# Antibody variants against an alanine-lined helical site on a NIPSNAP domain protein

The difficulty of this site is how little it offers to hold. Much of it is helix surface lined with alanines, whose side chains are too small to grip, so an antibody has to lie close against them. Around that shallow nonpolar patch sit charged arginine, aspartate and glutamate side chains, which reward a well-matched polar partner and punish a poor one.

The target is a NIPSNAP domain-containing protein from *Ketogulonicigenium vulgare*, and the binder is an antibody Fv with a heavy chain (HC) and a light chain (LC). Structures and outcomes alike are computed, not measured: the effect of each mutation is inferred from how favorably a structure prediction model rates the interface.

Target sequence (possibly one domain of the protein): MILEITSYTPHDGMAEAVLAHRKRGCDVRAAMGLPRGDVYLLVDGTGPVVRWLCQYPDRAAFDADMAARALSPDFAVQREEMGKLIAGFSREVFTKE

Starting antibody, the first "best design so far": VH: QVQLLESGAVLARPGTSVKISCKASGFNFISNLFHWVKQRPGQGLEWIGGNLPLNDKTMYDPKFQGRVTITADTSTSTVFMELSSLRSEDTAVYYCARSENDALAYWGQGTLVTVSS VL: DIQMTQSPSSLSASVGDRVTITCKASQDVYEYLSWYQQKPEKAPKSLIYYIDKLEDGVPSRFSGSGSGTDYTLTISSLQPEDFATYYCLQTLFVILTFGGGTKVEIK

Predicted complex (target, then binder):
């Protein structure tokens, strides 16, 4: 089991826009036949306030998802639009123990 | 160990076609995005196109659209690039590469294609 | 298409020097910027992905930085094995674009 977490640091005043945009990103994923994942808002702690989490059965499924995103013009538009709203981005990938 | 092993050097005549190969090992073949990259002698790197073998989806740089065909054979874990209507400016080393983390993390050794009359 | 302009196109440096190479994109490429090293007669080698993440086995003297349209590869103390050509790459869009390269030569 693989867990992907992407984290978004909004520009000042952009937190709601980032949240809404990441939710629309889940719709783009669904249209591509990919898992939607789940969007979270940080309510306690420090760090990026918007996060997206997605689980995959194995490494091959995660790799295929990453490859499908890289070849999608619709997803490239999503990345470009998000880039205008955020000051920071990170991706982390975990194995379930 | 991830490995990309390309086919040997090719000498070709103008107006003909060449098909070169990239055999992959050490990872799940169909789930990974492959790329072809051109480098003319003494020049920089130029992206040609990419392929995802799982669904045979391909994308090409428009500069190569219509002359390049990228395909994959899952039974041999091999990606191919065929370049048609060869010209002298097609003389170059052609690299295959595999994506990881939105970068070209793994590279083949390169295939020299020489186009001469 | 995005243009990626590297500066300088070549430079001469001595072992121990701090070397800085810049890559300028014709528009924002955000986190989708990576760096490659190529030695003569060899395939490129991935150094850095997502602006500042070092590939496994890459020495800590290499670092990346930047945002918007301006990105930098820095070698803090140049070693003999670092004389090579360096390329940036944008992967924001489906059509990928390399910079023109920067050749680092021995002074």
């Amino acid at each position: 089991m693989i867990l992907e977490i992407t984290s978004y640091t909004p520009h000042d005043g952009m937190a709601e826009a980032v949240l809404a945009h990441r939710k629309r990103g889940c719709d783009v994923r669904a249209a591509m036949g990919l898992p939607r994942g789940d969007v979270y808002l940080l309510v306690d702690g420090t760090g990026p306030v918007v996060r997206w989490l997605c689980q995959y059965p194995d490494r091959a499924a995660f790799d295929a998802d990453m490859a499908a995103r890289a070849l999608s013009p619709d997803f490239a538009v999503q990345r470009e639009e998000m880039g205008k709203l955020i000051a920071g981005f990170s991706r982390e990938v975990f194995t379930k123990e | 160990q991830v490995q990309l092993l390309e086919s040997g050097a090719v000498l070709a005549r103008p107006g003909t076609s060449v098909k070169i190969s990239c055999k992959a090992s050490g990872f799940n073949f169909i789930s990974n995005l492959f790329h072809w990259v051109k480098q003319r002698p003494g020049q920089g790197l130029e992206w040609i196109g990419g392929n995802l073998p799982l669904n045979d989806k391909t994308m090409y740089d428009p500069k190569f659209q219509g002359r390049v065909t990228i395909t994959a054979d899952t039974s041999t874990s091999t990606v191919f690039m065929e370049l048609s209507s060869l010209r002298s400016e097609d003389t170059a080393v052609y690299y295959c590469a595999r994506s990881e983390n939105d970068a070209l993390a793994y590279w083949g050794q390169g295939t020299l294609v020489t186009v001469s009359s | 298409d995005i243009q990626m302009t590297q500066s300088p196109s070549s430079l001469s440096a001595s072992v121990g020097d701090r070397v800085t190479i810049t890559c300028k994109a014709s528009q924002d490429v955000y986190e989708y910027l990576s760096w490659y090293q190529q030695k003569p007669e060899k395939a490129p080698k991935s150094l850095i992905y997502y602006i500042d993440k070092l590939e496994d086995g890459v020495p800590s003297r290499f670092s990346g930085s930047g945002s918007g349209t301006d990105y930098t590869l820095t070698i803090s103390s140049l070693q003999p094995e670092d004389f090579a050509t360096y390329y940036c790459l944008q992967t924001l869009f489906v059509i990928l674009t390399f910079g023109g390269g920067t050749k680092v030569e021995i002074k």

Numbering runs sequentially along each chain. In the starting model, the heavy chain covers the alanine-rich helix from Ala60 to Leu71, and the light chain covers Arg79, Glu80, Gly83 and Phe89. HC Asp102 forms a salt bridge with target Arg91.

## 1. HC Lys57Met and LC Tyr50Val

HC Lys57, in CDR-H2, rests against target Leu71 and hydrogen-bonds through its side chain to that residue's backbone. LC Tyr50, in CDR-L2, hydrogen-bonds to target Arg91. Together, the two mutations are predicted to weaken binding severely, and the best design so far is unchanged. The model no longer settles on a reliable arrangement, so no new contacts can be read. One likely reason is that neither Met nor Val has a side chain able to replace the lost hydrogen bonds.

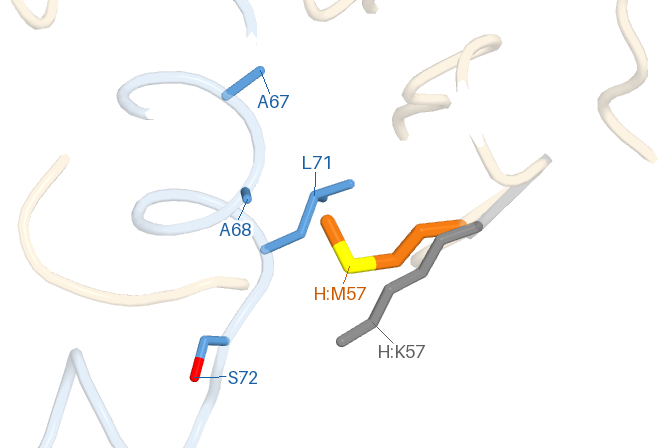
HC Lys57Met laid onto the earlier design's pose, near target Ala67, Ala68, Leu71 and Ser72; the old side chain is gray, the new one orange and the target's residues blue. Only one of the repeated predictions is pictured each time, with dashes for its possible hydrogen bonds; the text follows the consensus of the predictions, so the two can differ.

## 2. HC Ser31Asp and HC Leu52Arg

HC Ser31, in CDR-H1, sits against target Ala60 and Ala64 and shares a backbone-to-backbone hydrogen bond with Ala64. HC Leu52, in CDR-H2, covers target Ala67. This variant is predicted to destabilize the complex by a wide margin, and neither mutation is kept. Its binding mode is too uncertain to describe. Both changes bring charge to a surface of small nonpolar side chains, which probably costs more than it returns, though the pair doesn't show which change matters more.

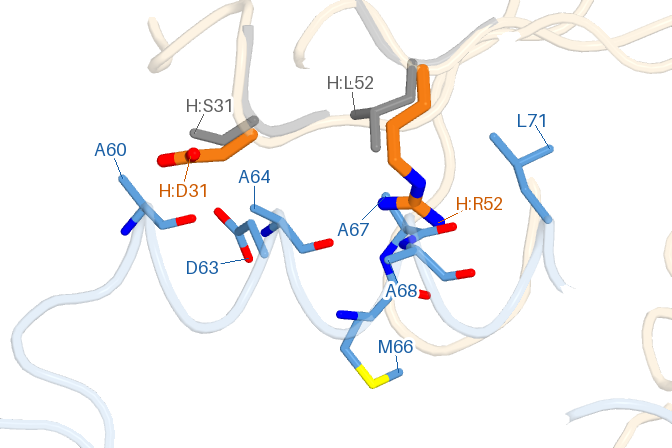
HC Ser31Asp and Leu52Arg laid onto the earlier design's pose, with target Ala60, Asp63, Ala64, Met66, Ala67, Ala68 and Leu71.

## 3. LC Leu92Tyr

LC Leu92, in CDR-L3, lies against target Arg79, and its backbone hydrogen-bonds to the same residue. Changing it to Tyr, with nothing else altered, is predicted to weaken binding drastically; Leu92 stays. The model offers no trustworthy new contacts. Tyr is much larger than Leu, so the space beside Arg79 may not accommodate it.

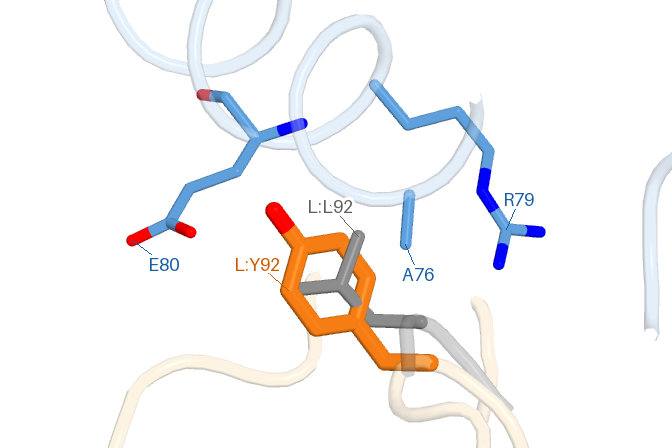
LC Leu92Tyr, with target Ala76, Arg79 and Glu80.

## 4. HC Ser31Arg and LC Leu92Asp

This variant revisits two positions: HC Ser31, against target Ala60 and Ala64, and LC Leu92, against target Arg79. It is predicted to destabilize the complex greatly, so the best design so far stands. Again the predicted pose is unreliable. Arg is long and charged where Ser is small and neutral, a plausible mismatch for the alanine surface, but the contribution of Leu92Asp can't be separated from it.

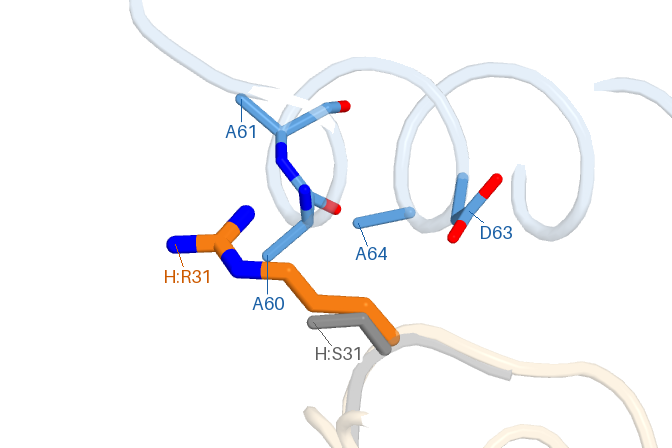
HC Ser31Arg laid onto the earlier design's pose, with target Ala60, Ala61, Asp63 and Ala64.

## 5. HC Asn32Arg and HC Leu52Glu

HC Asn32, in CDR-H1, makes only slight contact with target Asp63, while HC Leu52 covers Ala67. With both mutated, the antibody is predicted to bind far more weakly, and the two original residues remain. No dependable contacts replace the old ones. An Arg near Asp63 looks reasonable on charge alone, so the more likely fault is the charged Glu in place of nonpolar Leu52, although this pair can't prove it.

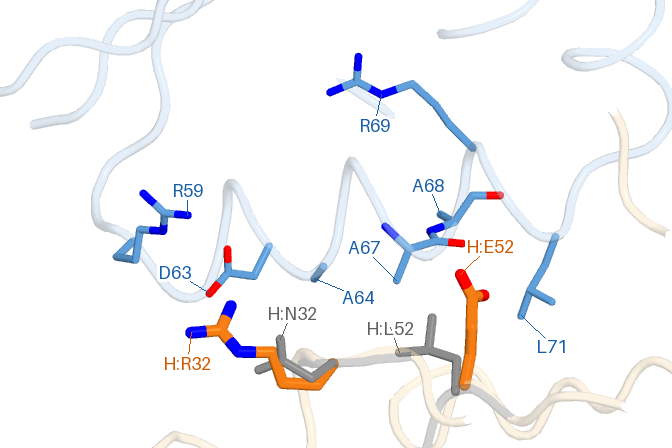
HC Asn32Arg and Leu52Glu laid onto the earlier design's pose, with target Arg59, Asp63, Ala64, Ala67, Ala68, Arg69 and Leu71.

## 6. HC Leu33Thr

HC Leu33, in CDR-H1, fills in against target Ala67 and Leu71. Here it alone becomes Thr. The mutation is predicted to destabilize the complex heavily and is not carried forward. The model loses confidence in how the partners meet. Thr is smaller and more polar than Leu, so it likely gives up nonpolar contact that this patch depends on.

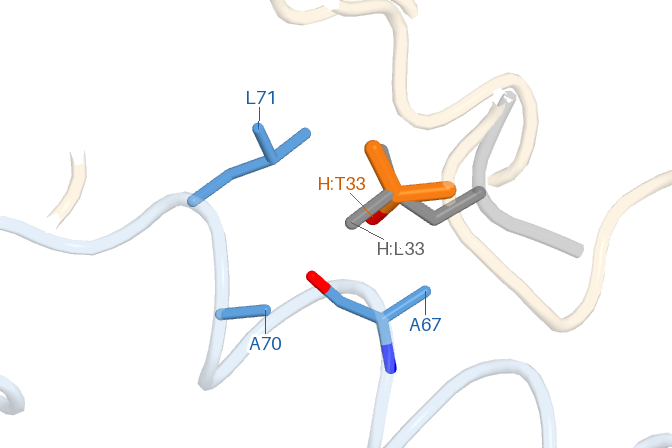
HC Leu33Thr laid onto the earlier design's pose, with target Ala67, Ala70 and Leu71.

## 7. HC Asn28Tyr

HC Asn28, in CDR-H1, touches target Ala60 at the edge of the site. Replacing it with Tyr is predicted to leave binding essentially unchanged, and Asn28 is retained. Tyr28 still rests on Ala60, with no other contact gained or lost. A larger aromatic side chain appears to find nothing more to hold here.

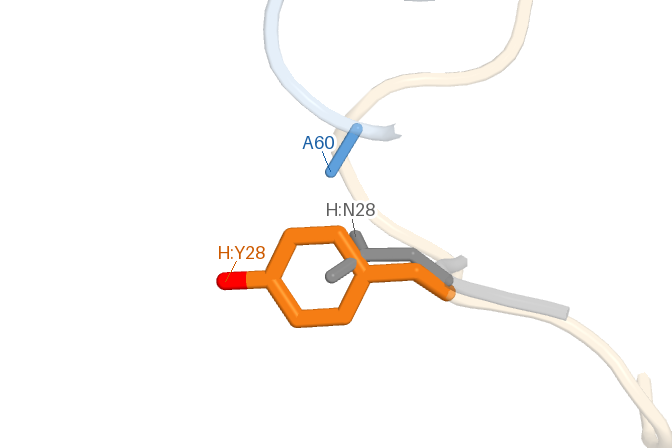
HC Asn28Tyr, with target Ala60.

## 8. LC Gln27Ala and LC Tyr50Gln

LC Gln27, in CDR-L1, hydrogen-bonds to target Glu80, and LC Tyr50 hydrogen-bonds to target Arg91. The double variant is predicted to weaken binding, plainly though not as drastically as the severest losses so far, and it is set aside. Its new contacts are not predicted reliably. Ala27 can't hydrogen-bond through its side chain, which may explain part of the loss; Gln50 is still polar but lacks the aromatic ring of Tyr.

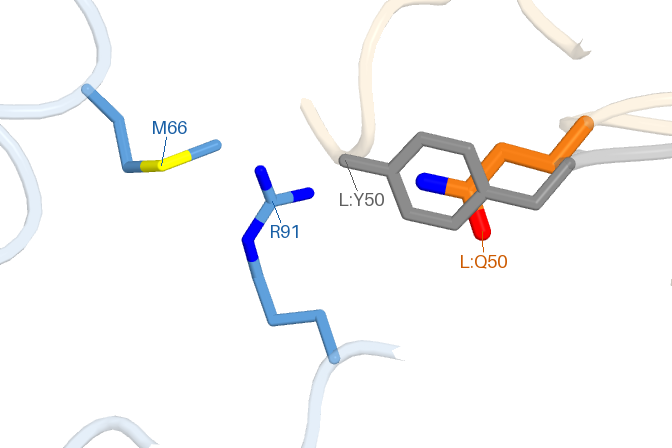
LC Tyr50Gln, with target Met66 and Arg91.

## 9. LC Leu96Asn

LC Leu96, in CDR-L3, has no steady contact with the target. Its change to Asn is predicted to strengthen binding, and this variant becomes the best design so far. Asn96 doesn't reach the target either. The one reported gain is elsewhere, where HC Leu52 now also covers target Ala68. The contacts don't explain how a change at position 96 brings this about.

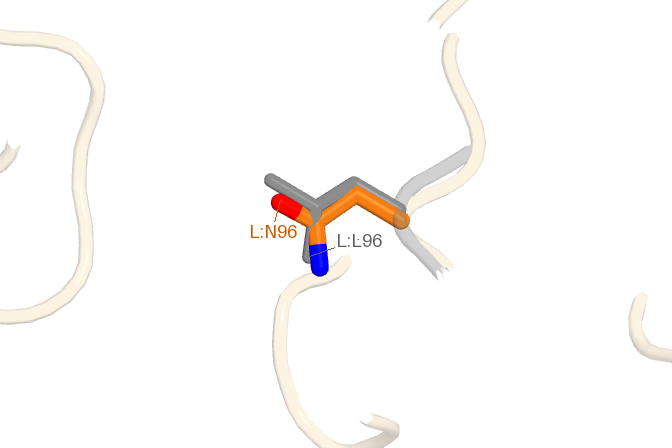
LC Leu96Asn, with no target residue close enough to be drawn.

## 10. HC Leu54Thr and LC Tyr30Leu

With LC Asn96 in place, HC Leu54, in CDR-H2, grazes target Ala64, and LC Tyr30, in CDR-L1, sits on target Gly83. Changing both is predicted to destabilize the complex to a clear degree, so neither is adopted. Thr54 has no steady contact, while Leu30 keeps its place on Gly83. The side chain of HC Ser31 also loses a hydrogen bond to the backbone of Ala60. That loss fits the weaker prediction, but which mutation causes it is unresolved.

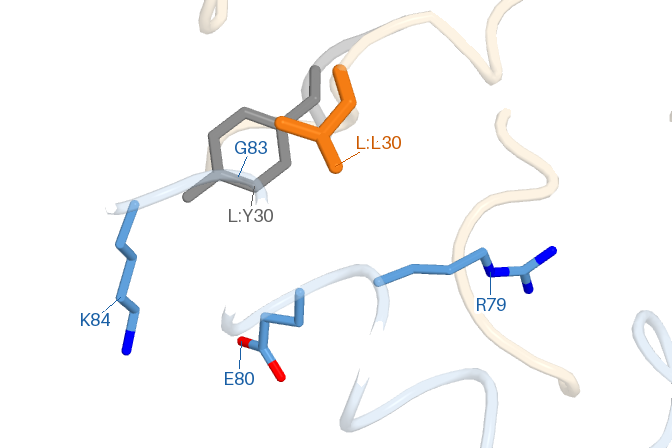
LC Tyr30Leu, with target Arg79, Glu80, Gly83 and Lys84.

## 11. LC Tyr32Phe and LC Leu92Ser

LC Tyr32, in CDR-L1, and LC Leu92 both lie against target Arg79, with Leu92 adding its backbone hydrogen bond. The paired change is predicted to weaken binding, and the best design so far keeps both residues. Phe32 still contacts Arg79, and Ser92 keeps the backbone bond but not the side-chain contact. LC Tyr30 gains contacts with Arg79 and LC Gln27 with Glu80, while HC Asn28 and Ser31 let go of Ala60. The small Ser probably covers too little of Arg79.

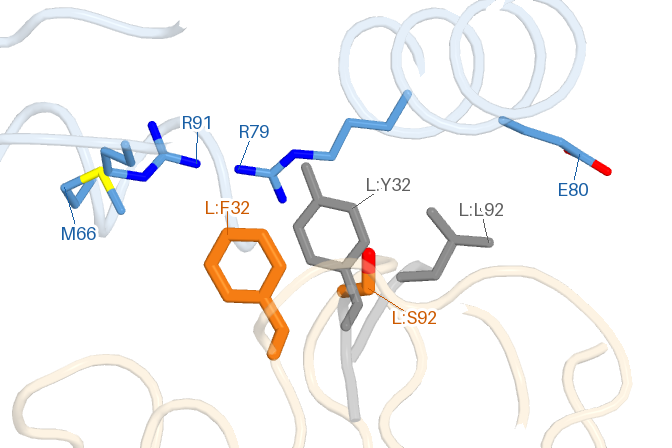
LC Tyr32Phe and Leu92Ser, with target Met66, Arg79, Glu80 and Arg91.

## 12. HC Gly50Glu and LC Leu92Tyr

HC Gly50, in CDR-H2, only brushes target Leu71; LC Leu92 holds Arg79 as before. This combination is predicted to destabilize the complex severely and is dropped. No convincing pose emerges. Leu92Tyr was just as damaging alone in the starting design, so it may account for much of the loss, leaving the effect of Gly50Glu unknown.

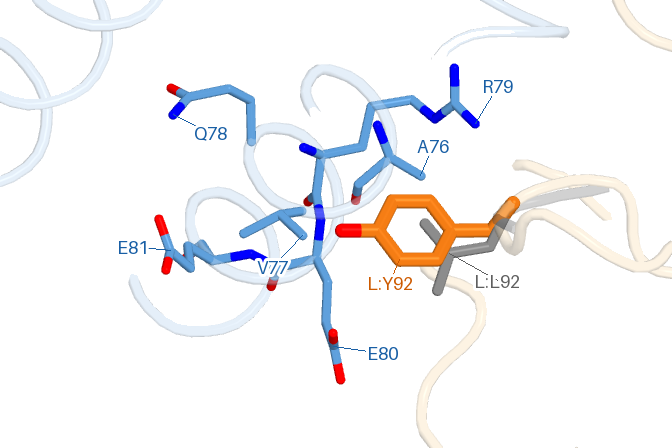
LC Leu92Tyr laid onto the earlier design's pose, with target Ala76, Val77, Gln78, Arg79, Glu80 and Glu81.

## 13. HC Asn32Gln and LC Glu31Val

HC Asn32 lightly touches target Asp63 and Ala67, and LC Glu31, in CDR-L1, lies against target Phe89. The two mutations together are predicted to strengthen binding, and both are carried forward in the new best design so far. Gln32 now hydrogen-bonds to Asp63 and sits against it, while Val31 still covers Phe89. The side-chain hydrogen bonds from HC Ser31 to Ala60 and from HC Lys57 to Leu71 disappear. The longer Gln probably reaches Asp63 better than Asn does, though Val31 may share the credit.

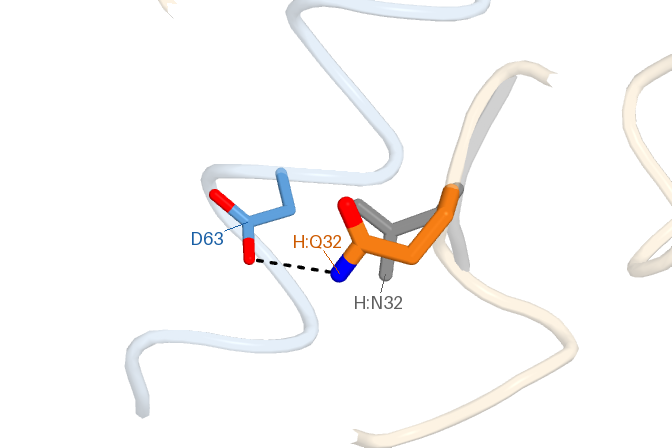
HC Asn32Gln, with target Asp63.

## 14. LC Tyr32Arg and LC Leu92Asp

LC Tyr32 lies against target Arg79, and LC Leu92 now touches both Arg79 and Glu80. Mutating the pair is predicted to weaken binding, and the original residues stay. Arg32 still contacts Arg79 but places its positive charge near both Arg79 and Arg91. Asp92 retains only the backbone hydrogen bond to Arg79. Repulsion between like charges is a likely contributor.

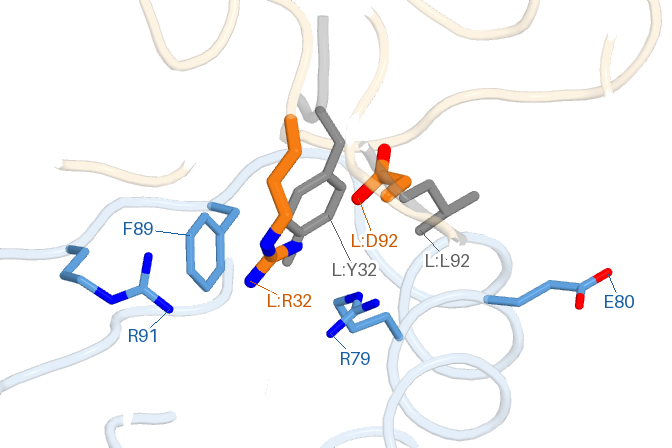
LC Tyr32Arg and Leu92Asp, with target Arg79, Glu80, Phe89 and Arg91.

## 15. LC Tyr30Ile and LC Phe93Asp

LC Tyr30 touches target Glu80 and Gly83, and LC Phe93, in CDR-L3, also leans on Glu80. The double change is predicted to stabilize the complex, and both mutations enter the best design so far. Ile30 keeps Gly83 only, and Asp93 merely skims Ala76. Meanwhile, LC Gln27 regains its hydrogen bond to Glu80. Exchanging aromatic contact with a charged residue for a polar bond may be what helps, but the two mutations can't be credited separately.

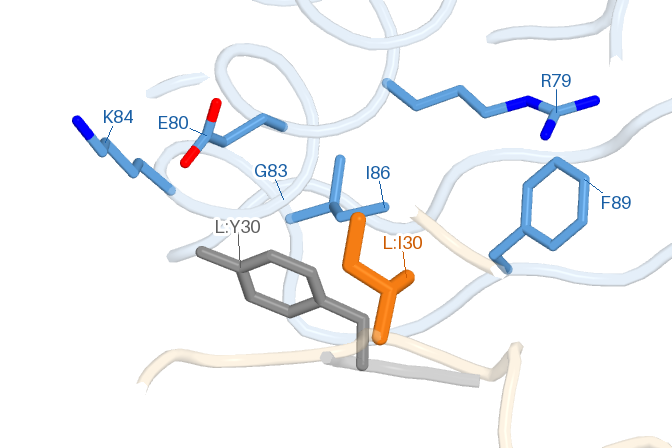
LC Tyr30Ile, with target Arg79, Glu80, Gly83, Lys84, Ile86 and Phe89.

## 16. LC Ile30Val

LC Ile30 rests on target Gly83. Trimming it to Val is predicted to make no real difference to binding, so Ile30 stays. Val30 holds the same contact, and LC Leu92 additionally touches Glu80. The two side chains are similar in shape and polarity, which likely makes them interchangeable here.

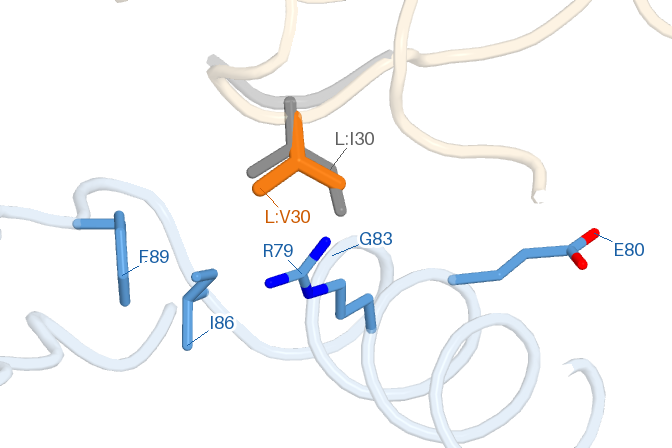
LC Ile30Val, with target Arg79, Glu80, Gly83, Ile86 and Phe89.

## The final design

The overall best is the variant from section 15, which carries HC Asn32Gln with LC Tyr30Ile, Glu31Val, Phe93Asp and Leu96Asn. It is predicted to bind far more strongly than the starting antibody, with a confidently modelled interface. Whether it binds in reality is unknown.

Final antibody: VH: QVQLLESGAVLARPGTSVKISCKASGFNFISQLFHWVKQRPGQGLEWIGGNLPLNDKTMYDPKFQGRVTITADTSTSTVFMELSSLRSEDTAVYYCARSENDALAYWGQGTLVTVSS VL: DIQMTQSPSSLSASVGDRVTITCKASQDVIVYLSWYQQKPEKAPKSLIYYIDKLEDGVPSRFSGSGSGTDYTLTISSLQPEDFATYYCLQTLDVINTFGGGTKVEIK

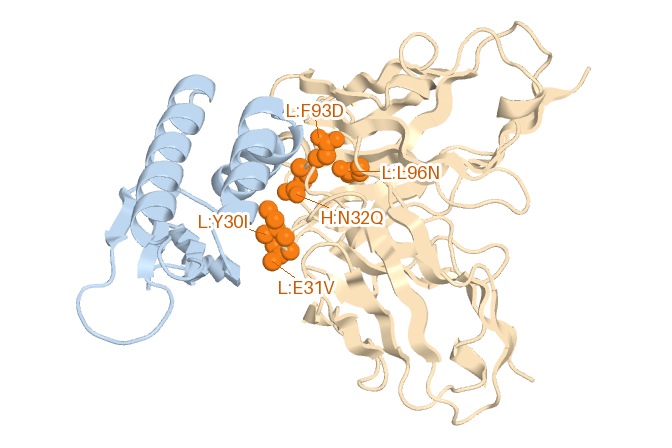
The whole final complex, with the target pale blue, the binder pale orange and the side chains that differ from the start as orange spheres.

## What this target wants from a binder

On the heavy chain, the predictions favor close, nonpolar cover of the alanine helix. Leu33 is the clearest case, since Thr alone is very costly there. Leu52 likely follows the same rule, as both charged replacements fail, though always alongside another mutation. Position 31 seems to want a small, neutral side chain such as Ser. Position 32 favors Gln, which can engage Asp63. Lys57 and Asp102 look worth keeping for Leu71 and Arg91, but Lys57 was changed only in a pair and Asp102 never.

On the light chain, Leu92 is the firmest requirement: Tyr alone is very costly, and Ser and Asp also fare badly in pairs. Tyr32 and Tyr50 appear to suit the arginines, and Gln27 suits Glu80, again on paired evidence. Position 30 accepts Ile or Val over Gly83, and Val31 serves well against Phe89.

The predictions advise against charge over the alanines, bulk at LC 92 and added positive charge near Arg79 and Arg91. They also show, through LC Leu96Asn, that a residue without steady target contact can still matter for reasons the contacts don't reveal.